# Reading an antibody interface with U1-hexatoxin-Iw1e

The target, U1-hexatoxin-Iw1e from Illawarra wisharti: EQCGDKVCGEGTCCSEFPVVHCRELGIVDDLCMSPGETTDSGRYLFFCPCETGLRCDKNDWTCKQDSS

The starting antibody Fv: VH: QVQLVESGGGVVRPGRSLRLSCAASGFTFSEYAMNWVRQAPGKGLEWVAYIARGSRRKYYRDSVKGRFTISRDDSKNTLYLQMNSLRTEDTAVYYCARKAKGLDPDGKPLRGLDVWGLGTTVTVSS VL: DIVMTQSPLSLSVTPGEPASISCRSSQSLQVSPDMTLLDWYLQKPGHSPQLLIYLASNRFSGVPDRFSGSGSGTEYTLKISRVEAEDVGVYYCMQHFDPLLTFGQGTKLEIK

Predicted complex (target, then binder):
């Protein structure tokens, strides 16, 4: 994913705050956004989606273990 | 009863090291993220460091990064702060604080630093 | 870092009168309309800080209902409807939108 001067690799997302940069995906209990909940520019404002195997709980906006 | 008790503070000269401990009781320590927060004499609160459960992620304020190391031993219900290369501006009361989680009785997210210890004093002076 | 600015820094109140403390953040602290990552803490003289209000407006367990929090975006207010002697201390707002937590400077409340 293009992110300013970089391409964000696996395990990261493009975040706008504090400056446009690649931020690590959320781990358990991290604040998060659901995949695709970006600004109009396609970047995440602050929080990334959760790492593979976790989901972003919309009740409290933290990463939880997938309940599969 | 939920409780946090800090220890390991003292008076040291600049450049020396101290290790703070925070003993937790009355809750499942391993399930909570923890913080250190400090307060210089006569000053406001200043966040120092954070550790996620399982030690999967650690954050530090810029002024202590590289000098302080937060860690935890879940088998001993204990949080630690290793403070190396101490400076006079590190003089403060150091609190450990638990990050709340889960839901409140109304079903809303419970958040904030809901349990604080009594503090341990670190004085760095020549 | 998200900068938190409180006003006033000191407040002297007659018992039984209302008090109001403001906190401004350098960016919005809202994740959603229902979730604002702003807390208020009280540190009574000689004591550790204690949580009063979380997520801008929710009273923590045991906090009297004379305390209320409000605000959105970058501006937040803590109100005490009728100040009592036990309310003396320093009040701090704190953001936890950024994992690098930051506190306001504190507002000292005293009784006239």
């Amino acid at each position: 994913e293009q992110c300013g001067d970089k391409v964000c690799g696996e395990g990261t997302c493009c975040s706008e705050f504090p400056v446009v940069h690649c931020r690590e995906l959320g781990i358990v209990d991290d604040l998060c956004m659901s995949p695709g909940e970006t600004t109009d520019s396609g970047r995440y404002l602050f929080f990334c989606p959760c790492e593979t195997g976790l989901r972003c709980d919309k009740n409290d906006w933290t990463c939880k273990q997938d309940s599969s | 009863q939920v409780q946090l008790v800090e220890s390991g503070g003292g008076v040291v000269r600049p450049g020396r090291s101290l290790r703070l401990s925070c003993a937790a009781s009355g809750f499942t320590f391993s399930e909570y993220a923890m913080n250190w927060v400090r307060q210089a004499p006569g000053k406001g609160l200043e966040w120092v460091a954070y550790i996620a459960r399982g030690s999967r992620r650690k954050y530090y304020r810029d002024s202590v990064k590289g000098r302080f190391t937060i860690s935890r031993d879940d088998s001993k219900n204990t949080l630690y702060l290793q403070m190396n290369s101490l400076r006079t501006e590190d003089t403060a009361v150091y609190y450990c604080a638990r990050k709340a989680k889960g839901l409140d009785p109304d079903g809303k997210p419970l958040r904030g630093l809901d349990v604080w210890g009594l503090g341990t004093t670190v004085t760095v002076s020549s | 870092d998200i900068v938190m600015t409180q006003s006033p820094l000191s407040l002297s109140v007659t018992p039984g009168e209302p008090a109001s403390i403001s906190c401004r953040s350098s960016q919005s602290l809202q994740v959603s309309p229902d979730m604002t990552l702003l807390d208020w803490y009280l540190q009574k003289p000689g004591h550790s800080p204690q949580l009063l209000i979380y997520l801008a407006s929710n009273r923590f367990s045991g906090v009297p209902d004379r305390f209320s929090g409000s605000g959105s975006g970058t501006e937040y207010t803590l109100k005490i409807s009728r100040v009592e002697a036990e309310d003396v201390g320093v009040y701090y707002c704190m953001q936890h939108f950024d994992p690098l937590l930051t506190f306001g400077q504190g507002t000292k409340l005293e009784i006239k």

Numbering is sequential along each chain. Binder residues carry VH or VL; all others belong to the target. At the start, VH arginines meet the target's acidic E24, D29, D30, E51 and D60 and lie against I27, while VL covers the hydrophobic F17, L31, F46, F47 and W61.

None of these binders has been made or assayed; all structures and binding effects are predictions. Each trial makes replacements in the parent, the best design so far.

## Trial 1

Does VL V31W undermine what the parent does well?

Yes, predicted binding weakens. The CDR-L1 valine rests against target W61, but with tryptophan the complex cannot be modelled reliably. The larger ring may not fit.

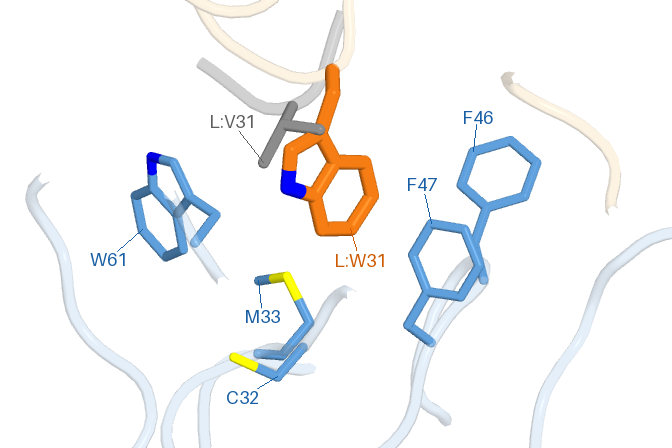
VL V31W near target F46, F47 and W61, with the old side chain gray, the new orange and target residues blue. Here and below, any dashes link polar atoms that lie close in one sampled model; some don't hold up in repeat predictions, and the text doesn't count them.

## Trial 2

Could you say whether VH R57H/P109K with VL V31F/L37W is favourable?

No, it is predicted to be unfavourable. In the parent, VH R57 pairs with E24 and D30, hydrogen-bonds to the L25 backbone and touches I27. VH P109 meets D60, VL V31 meets W61 and VL L37 meets L31. The variant has no dependable placement, and no single replacement can be blamed.

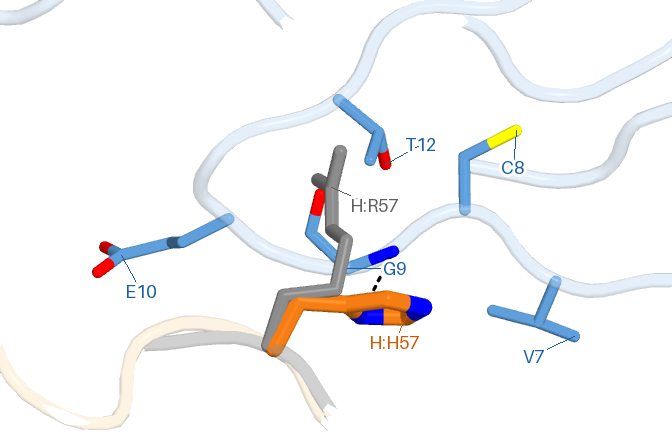
VH R57H, with the parent overlaid on the new pose, near target V7, E10 and T12.

## Trial 3

VH R53L: good idea or bad idea?

Neither; predicted binding holds steady, and the parent stays. In CDR-H2, a salt bridge to D29 gives way to leucine packing against V28 and D29. The pose shifts, bringing VH L103 against N59 and D60 and breaking the VH R111 bridge to D60. New packing may offset the lost charge pairing.

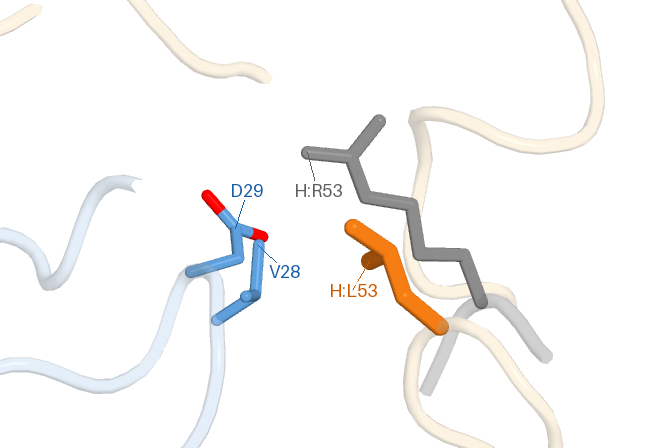
VH R53L beside target V28 and D29.

## Trial 4

Does VH R56A undercut the parent's hold on the target?

Yes, modelled binding suffers. This CDR-H2 arginine lies along I27 and pairs with E51. Alanine has neither the reach nor the charge, which may be why no convincing complex emerges.

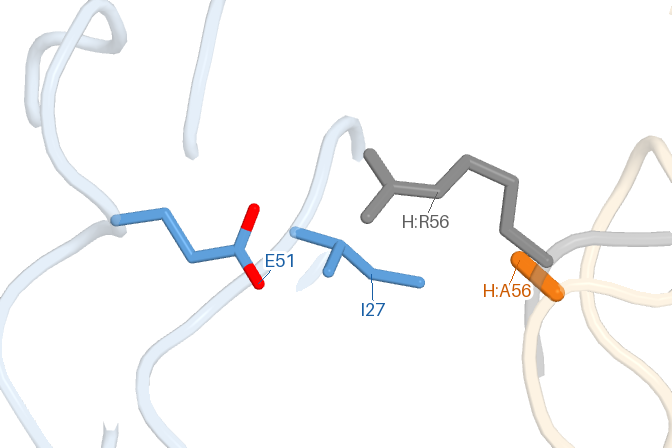
VH R56A with target I27 and E51.

## Trial 5

Is VL F97L a favourable change?

It is predicted to be neutral and is not kept. The CDR-L3 phenylalanine contacts F46 and F47, whereas leucine contacts F17 and F46. This aromatic patch apparently accepts a hydrophobic partner without a ring.

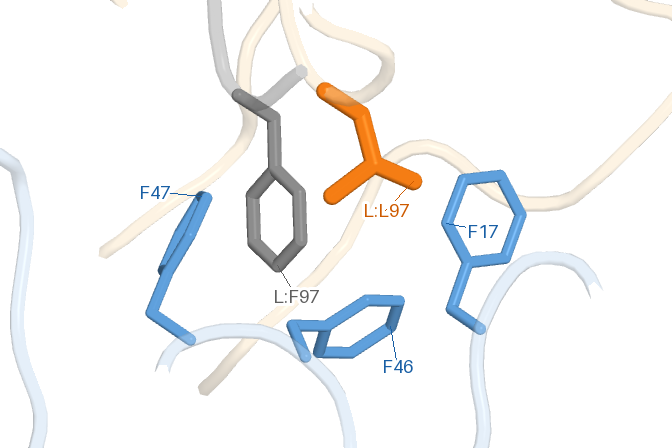
VL F97L among target F17, F46 and F47.

## Trial 6

VH R57W/R111S with VL S32W/F97Y: good or bad for binding?

Bad; predicted binding drops, and the binder's placement becomes uncertain. The set removes the charges that pair VH R57 with E24 and D30 and VH R111 with D60. It also enlarges VL S32 beside W61 and adds a hydroxyl to VL F97 beside F46 and F47. Lost charge is a plausible cause, though not isolated.

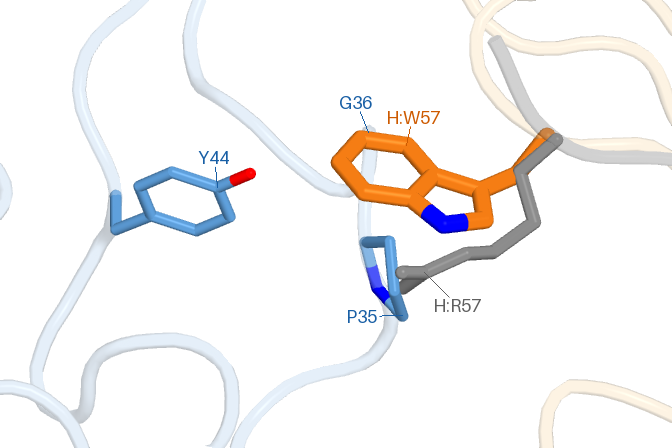
VH R57W, with the parent overlaid on the new pose, near target P35, G36 and Y44.

## Trial 7

Does VH E31R/R57H with VL F97D/D98Y undermine the parent?

Yes, computed binding is weaker, with no trustworthy pose. VH E31 has no steady contact in the parent, but VH R57 engages E24 and D30, and VL F97 and VL D98 both touch F46. Losing the arginine or burying aspartate among aromatic rings could each be costly.

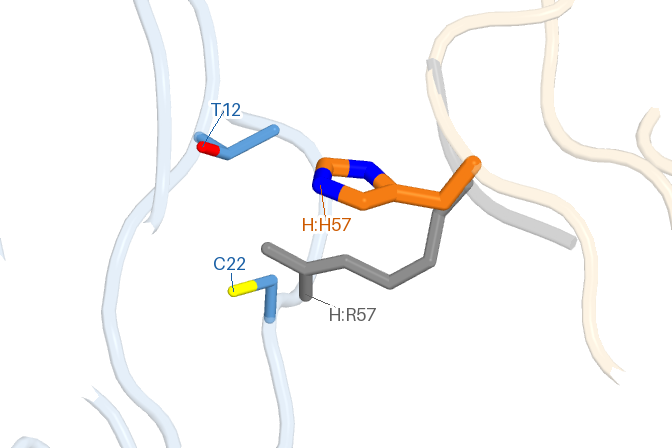
VH R57H, with the parent overlaid on the new pose, near target T12 and C22.

## Trial 8

Would you call VL Q27W favourable?

It is neutral in the prediction, so the parent stands. Glutamine and tryptophan both lean on F17 from CDR-L1. The larger surface brings no evident advantage, even with a new hydrogen bond from VL S32 to W61.

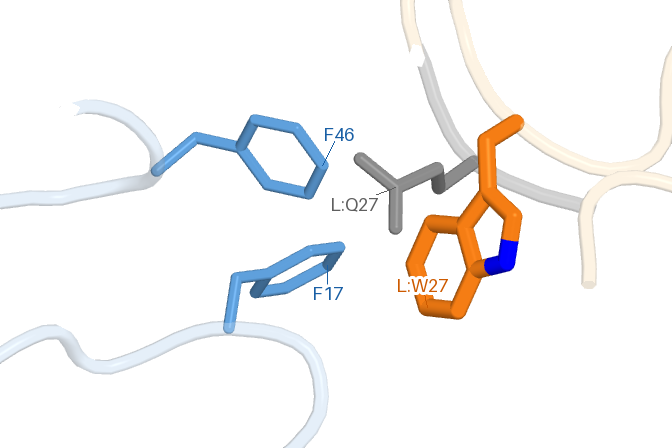
VL Q27W with target F17 and F46.

## Trial 9

VL L101V: good idea or bad?

Neither, really; modelled binding is level, and leucine stays. Neither side chain steadily contacts the target from CDR-L3. Elsewhere, VH Y59 gains a hydrogen bond to E24 and VH K101 a salt bridge to D29, perhaps balancing losses at D60 and W61.

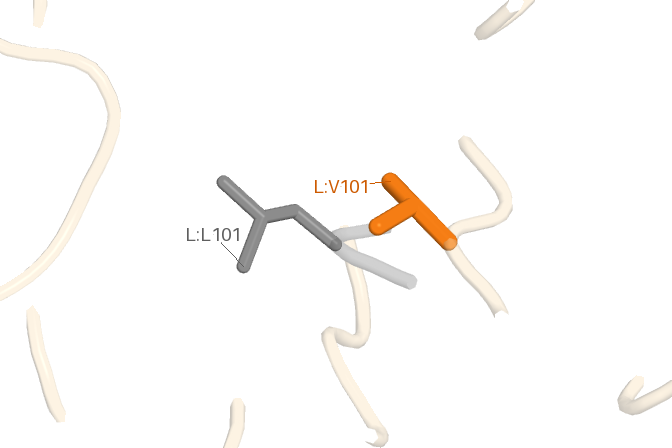
VL L101V, with no target residue close enough to draw.

## Trial 10

Does VH R53Y/R56Y/R57H with VL F97I erode the parent's strengths?

Yes, binding is predicted to weaken, and no reliable pose is found. The CDR-H2 arginines serving D29, E51, E24 and D30 all disappear, along with the VL ring against F46 and F47. Since VL F97 tolerates leucine, the lost arginines are the likelier cause.

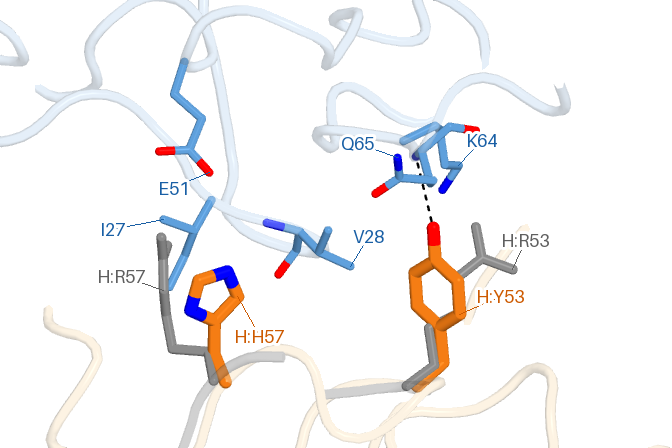
VH R53Y/R57H, with the parent overlaid on the new pose, near target I27, V28 and E51.

## Trial 11

Could you say whether VL H96M favours binding?

Yes, it is predicted to be favourable, and this design becomes the parent. The CDR-L3 histidine only grazes L31, and methionine makes no steady contact. VH R57 gains packing against E24, VH Y59 hydrogen-bonds to E24 and VH K101 pairs with D29, while D60 loses its VH R111 bridge and VL M35 contact. Trial 9 shows similar changes without benefit, so the contacts do not explain the gain.

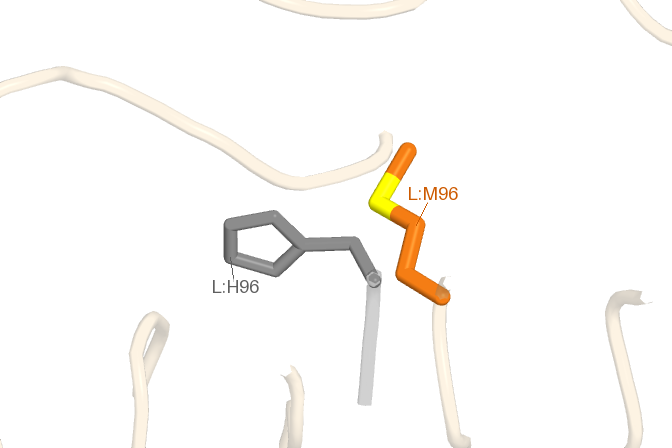
VL H96M, with no target residue near enough to show.

## Trial 12

VL P99H: good move or bad?

Bad; expected affinity falls. The CDR-L3 proline has no steady contact, and histidine merely brushes R23. The VH Y59 bond to E24 and VH K101 bridge to D29 vanish, suggesting a disturbance beyond the loop itself.

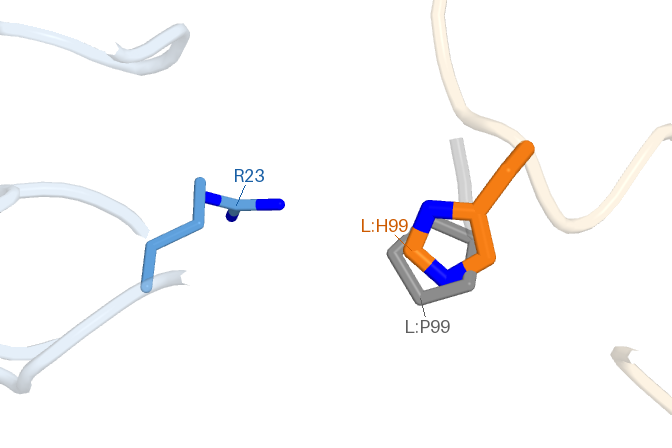
VL P99H near target R23.

## Trial 13

Does VL M35F undermine the parent's fit?

No, it keeps pace in the prediction, though it is not adopted. The CDR-L1 methionine touches W61; phenylalanine also reaches L31 and D60, and the VH R111 bridge to D60 returns. Broader contact need not mean stronger predicted binding.

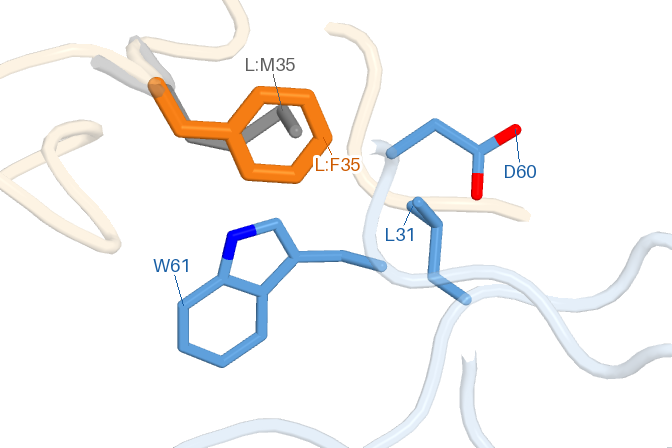
VL M35F with target L31, D60 and W61.

## Trial 14

Is VH R53L/K108R with VL P33E/L100P favourable?

No, the computed effect is unfavourable. VH R53L trades the D29 salt bridge for packing against V28; the other positions lack steady contacts before and after. VH K99 replaces VH K101 as a partner for D29, and contacts with E24 thin out. VH R53L alone is neutral in the earlier parent, so its companions or the context may be responsible.

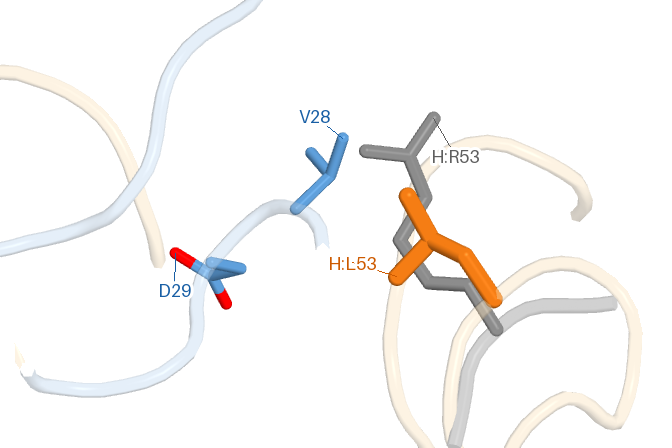
VH R53L alongside target V28 and D29.

## Trial 15

VH Y59V: good or bad for binding?

Neither; predicted affinity holds, and tyrosine stays. Valine cannot make the CDR-H2 tyrosine's hydrogen bond to E24, and the VH R56 bridge to E51 also goes. Neither interaction appears essential here.

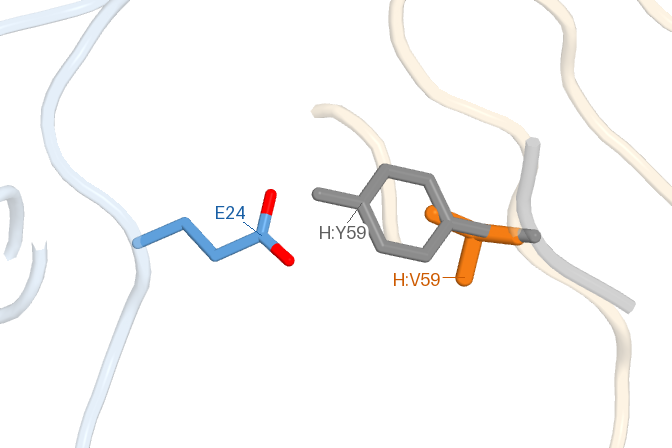
VH Y59V near target E24.

## Trial 16

Does VH A52S with VL S32G/P99H/L101A undermine the parent?

No, it builds on it slightly in the prediction and becomes the new parent. VH position 52 still skims I27, and VL positions 32 and 101 still lack steady contacts. VL H99, unlike proline, hydrogen-bonds to D30. VL D98 now pairs with R23, and VH R111 exchanges a bond to the D60 backbone for packing against L31. Given trial 12, the histidine's effect seems to depend on context, and no replacement earns sole credit.

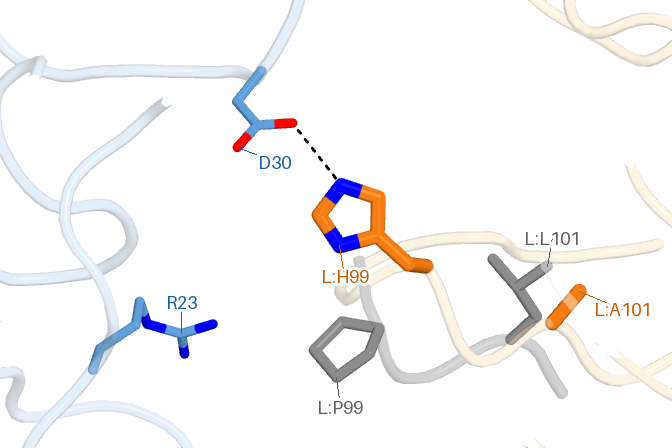
VL P99H/L101A with target R23 and D30.

## Trial 17

Would VL Q30Y be a favourable change?

Yes, predicted binding improves, and the replacement is carried forward. Both glutamine and tyrosine only graze F46 from CDR-L1, and VL M35 loses contact with W61. The contacts leave this gain unexplained.

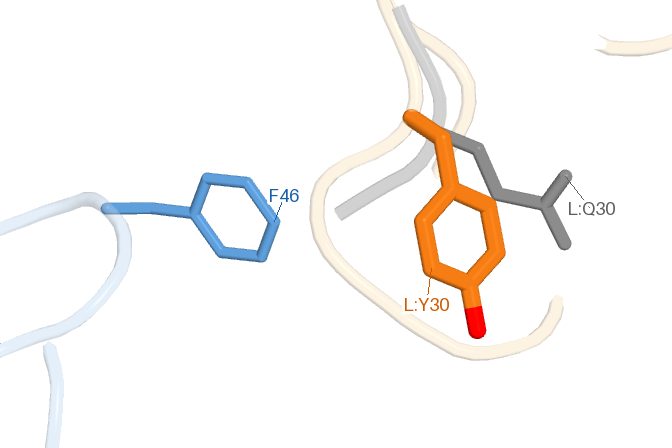
VL Q30Y near target F46.

## Trial 18

VH R111E: good idea or bad idea?

Bad; predicted binding drops sharply, and no credible pose remains. The CDR-H3 arginine lies against L31 in the parent. Glutamate shortens the side chain and reverses its charge, probably inviting repulsion from acidic residues such as D60.

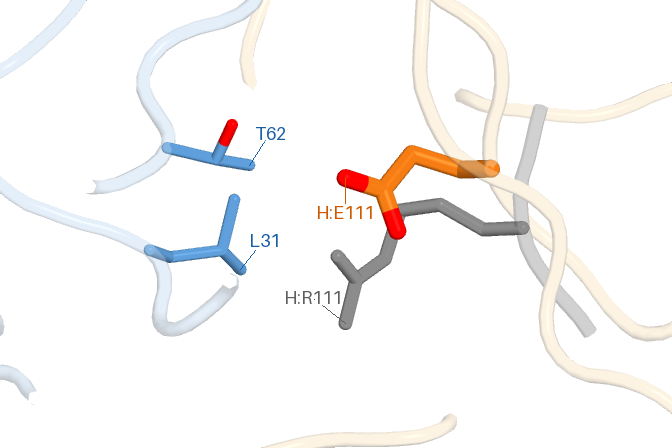
VH R111E with target L31 and T62.

## The resulting design

The best design comes from trial 17 and carries VH A52S with VL Q30Y/S32G/H96M/P99H/L101A. Its predicted binding is far better than the start's, with moderate confidence in the modelled interface.

Its sequence: VH: QVQLVESGGGVVRPGRSLRLSCAASGFTFSEYAMNWVRQAPGKGLEWVAYISRGSRRKYYRDSVKGRFTISRDDSKNTLYLQMNSLRTEDTAVYYCARKAKGLDPDGKPLRGLDVWGLGTTVTVSS VL: DIVMTQSPLSLSVTPGEPASISCRSSQSLYVGPDMTLLDWYLQKPGHSPQLLIYLASNRFSGVPDRFSGSGSGTEYTLKISRVEAEDVGVYYCMQMFDHLATFGQGTKLEIK

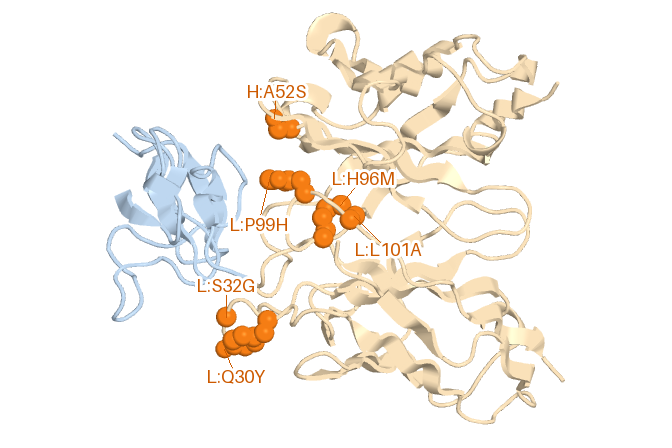
The whole final complex, with the target pale blue, the binder pale orange and side chains differing from the start as orange spheres.

## What this target wants

The predictions favour long, positive side chains facing the acidic surface: VH R57 at E24 and D30, VH R56 at E51, and VH R53 and VH K101 at D29. The arginines also supply packing, against I27, V28 and, for VH R111, L31. VH R53 can accept leucine, and the VH Y59 hydrogen bond appears dispensable.

Against F17, F46 and F47, they favour modest hydrophobic shapes: valine at VL 31, and phenylalanine or leucine at VL 97. VL L37 covers L31, while VL D98 and VL H99 provide polar partners for R23 and D30. VL M96 and VL Y30 improve predicted binding despite little direct contact.

The predictions argue against an acid at VH 111, alanine at VH 56, tryptophan at VL 31 and VL P99H alone. Every set replacing VH R57 also fares worse, so that arginine is best kept, although its contribution is never isolated.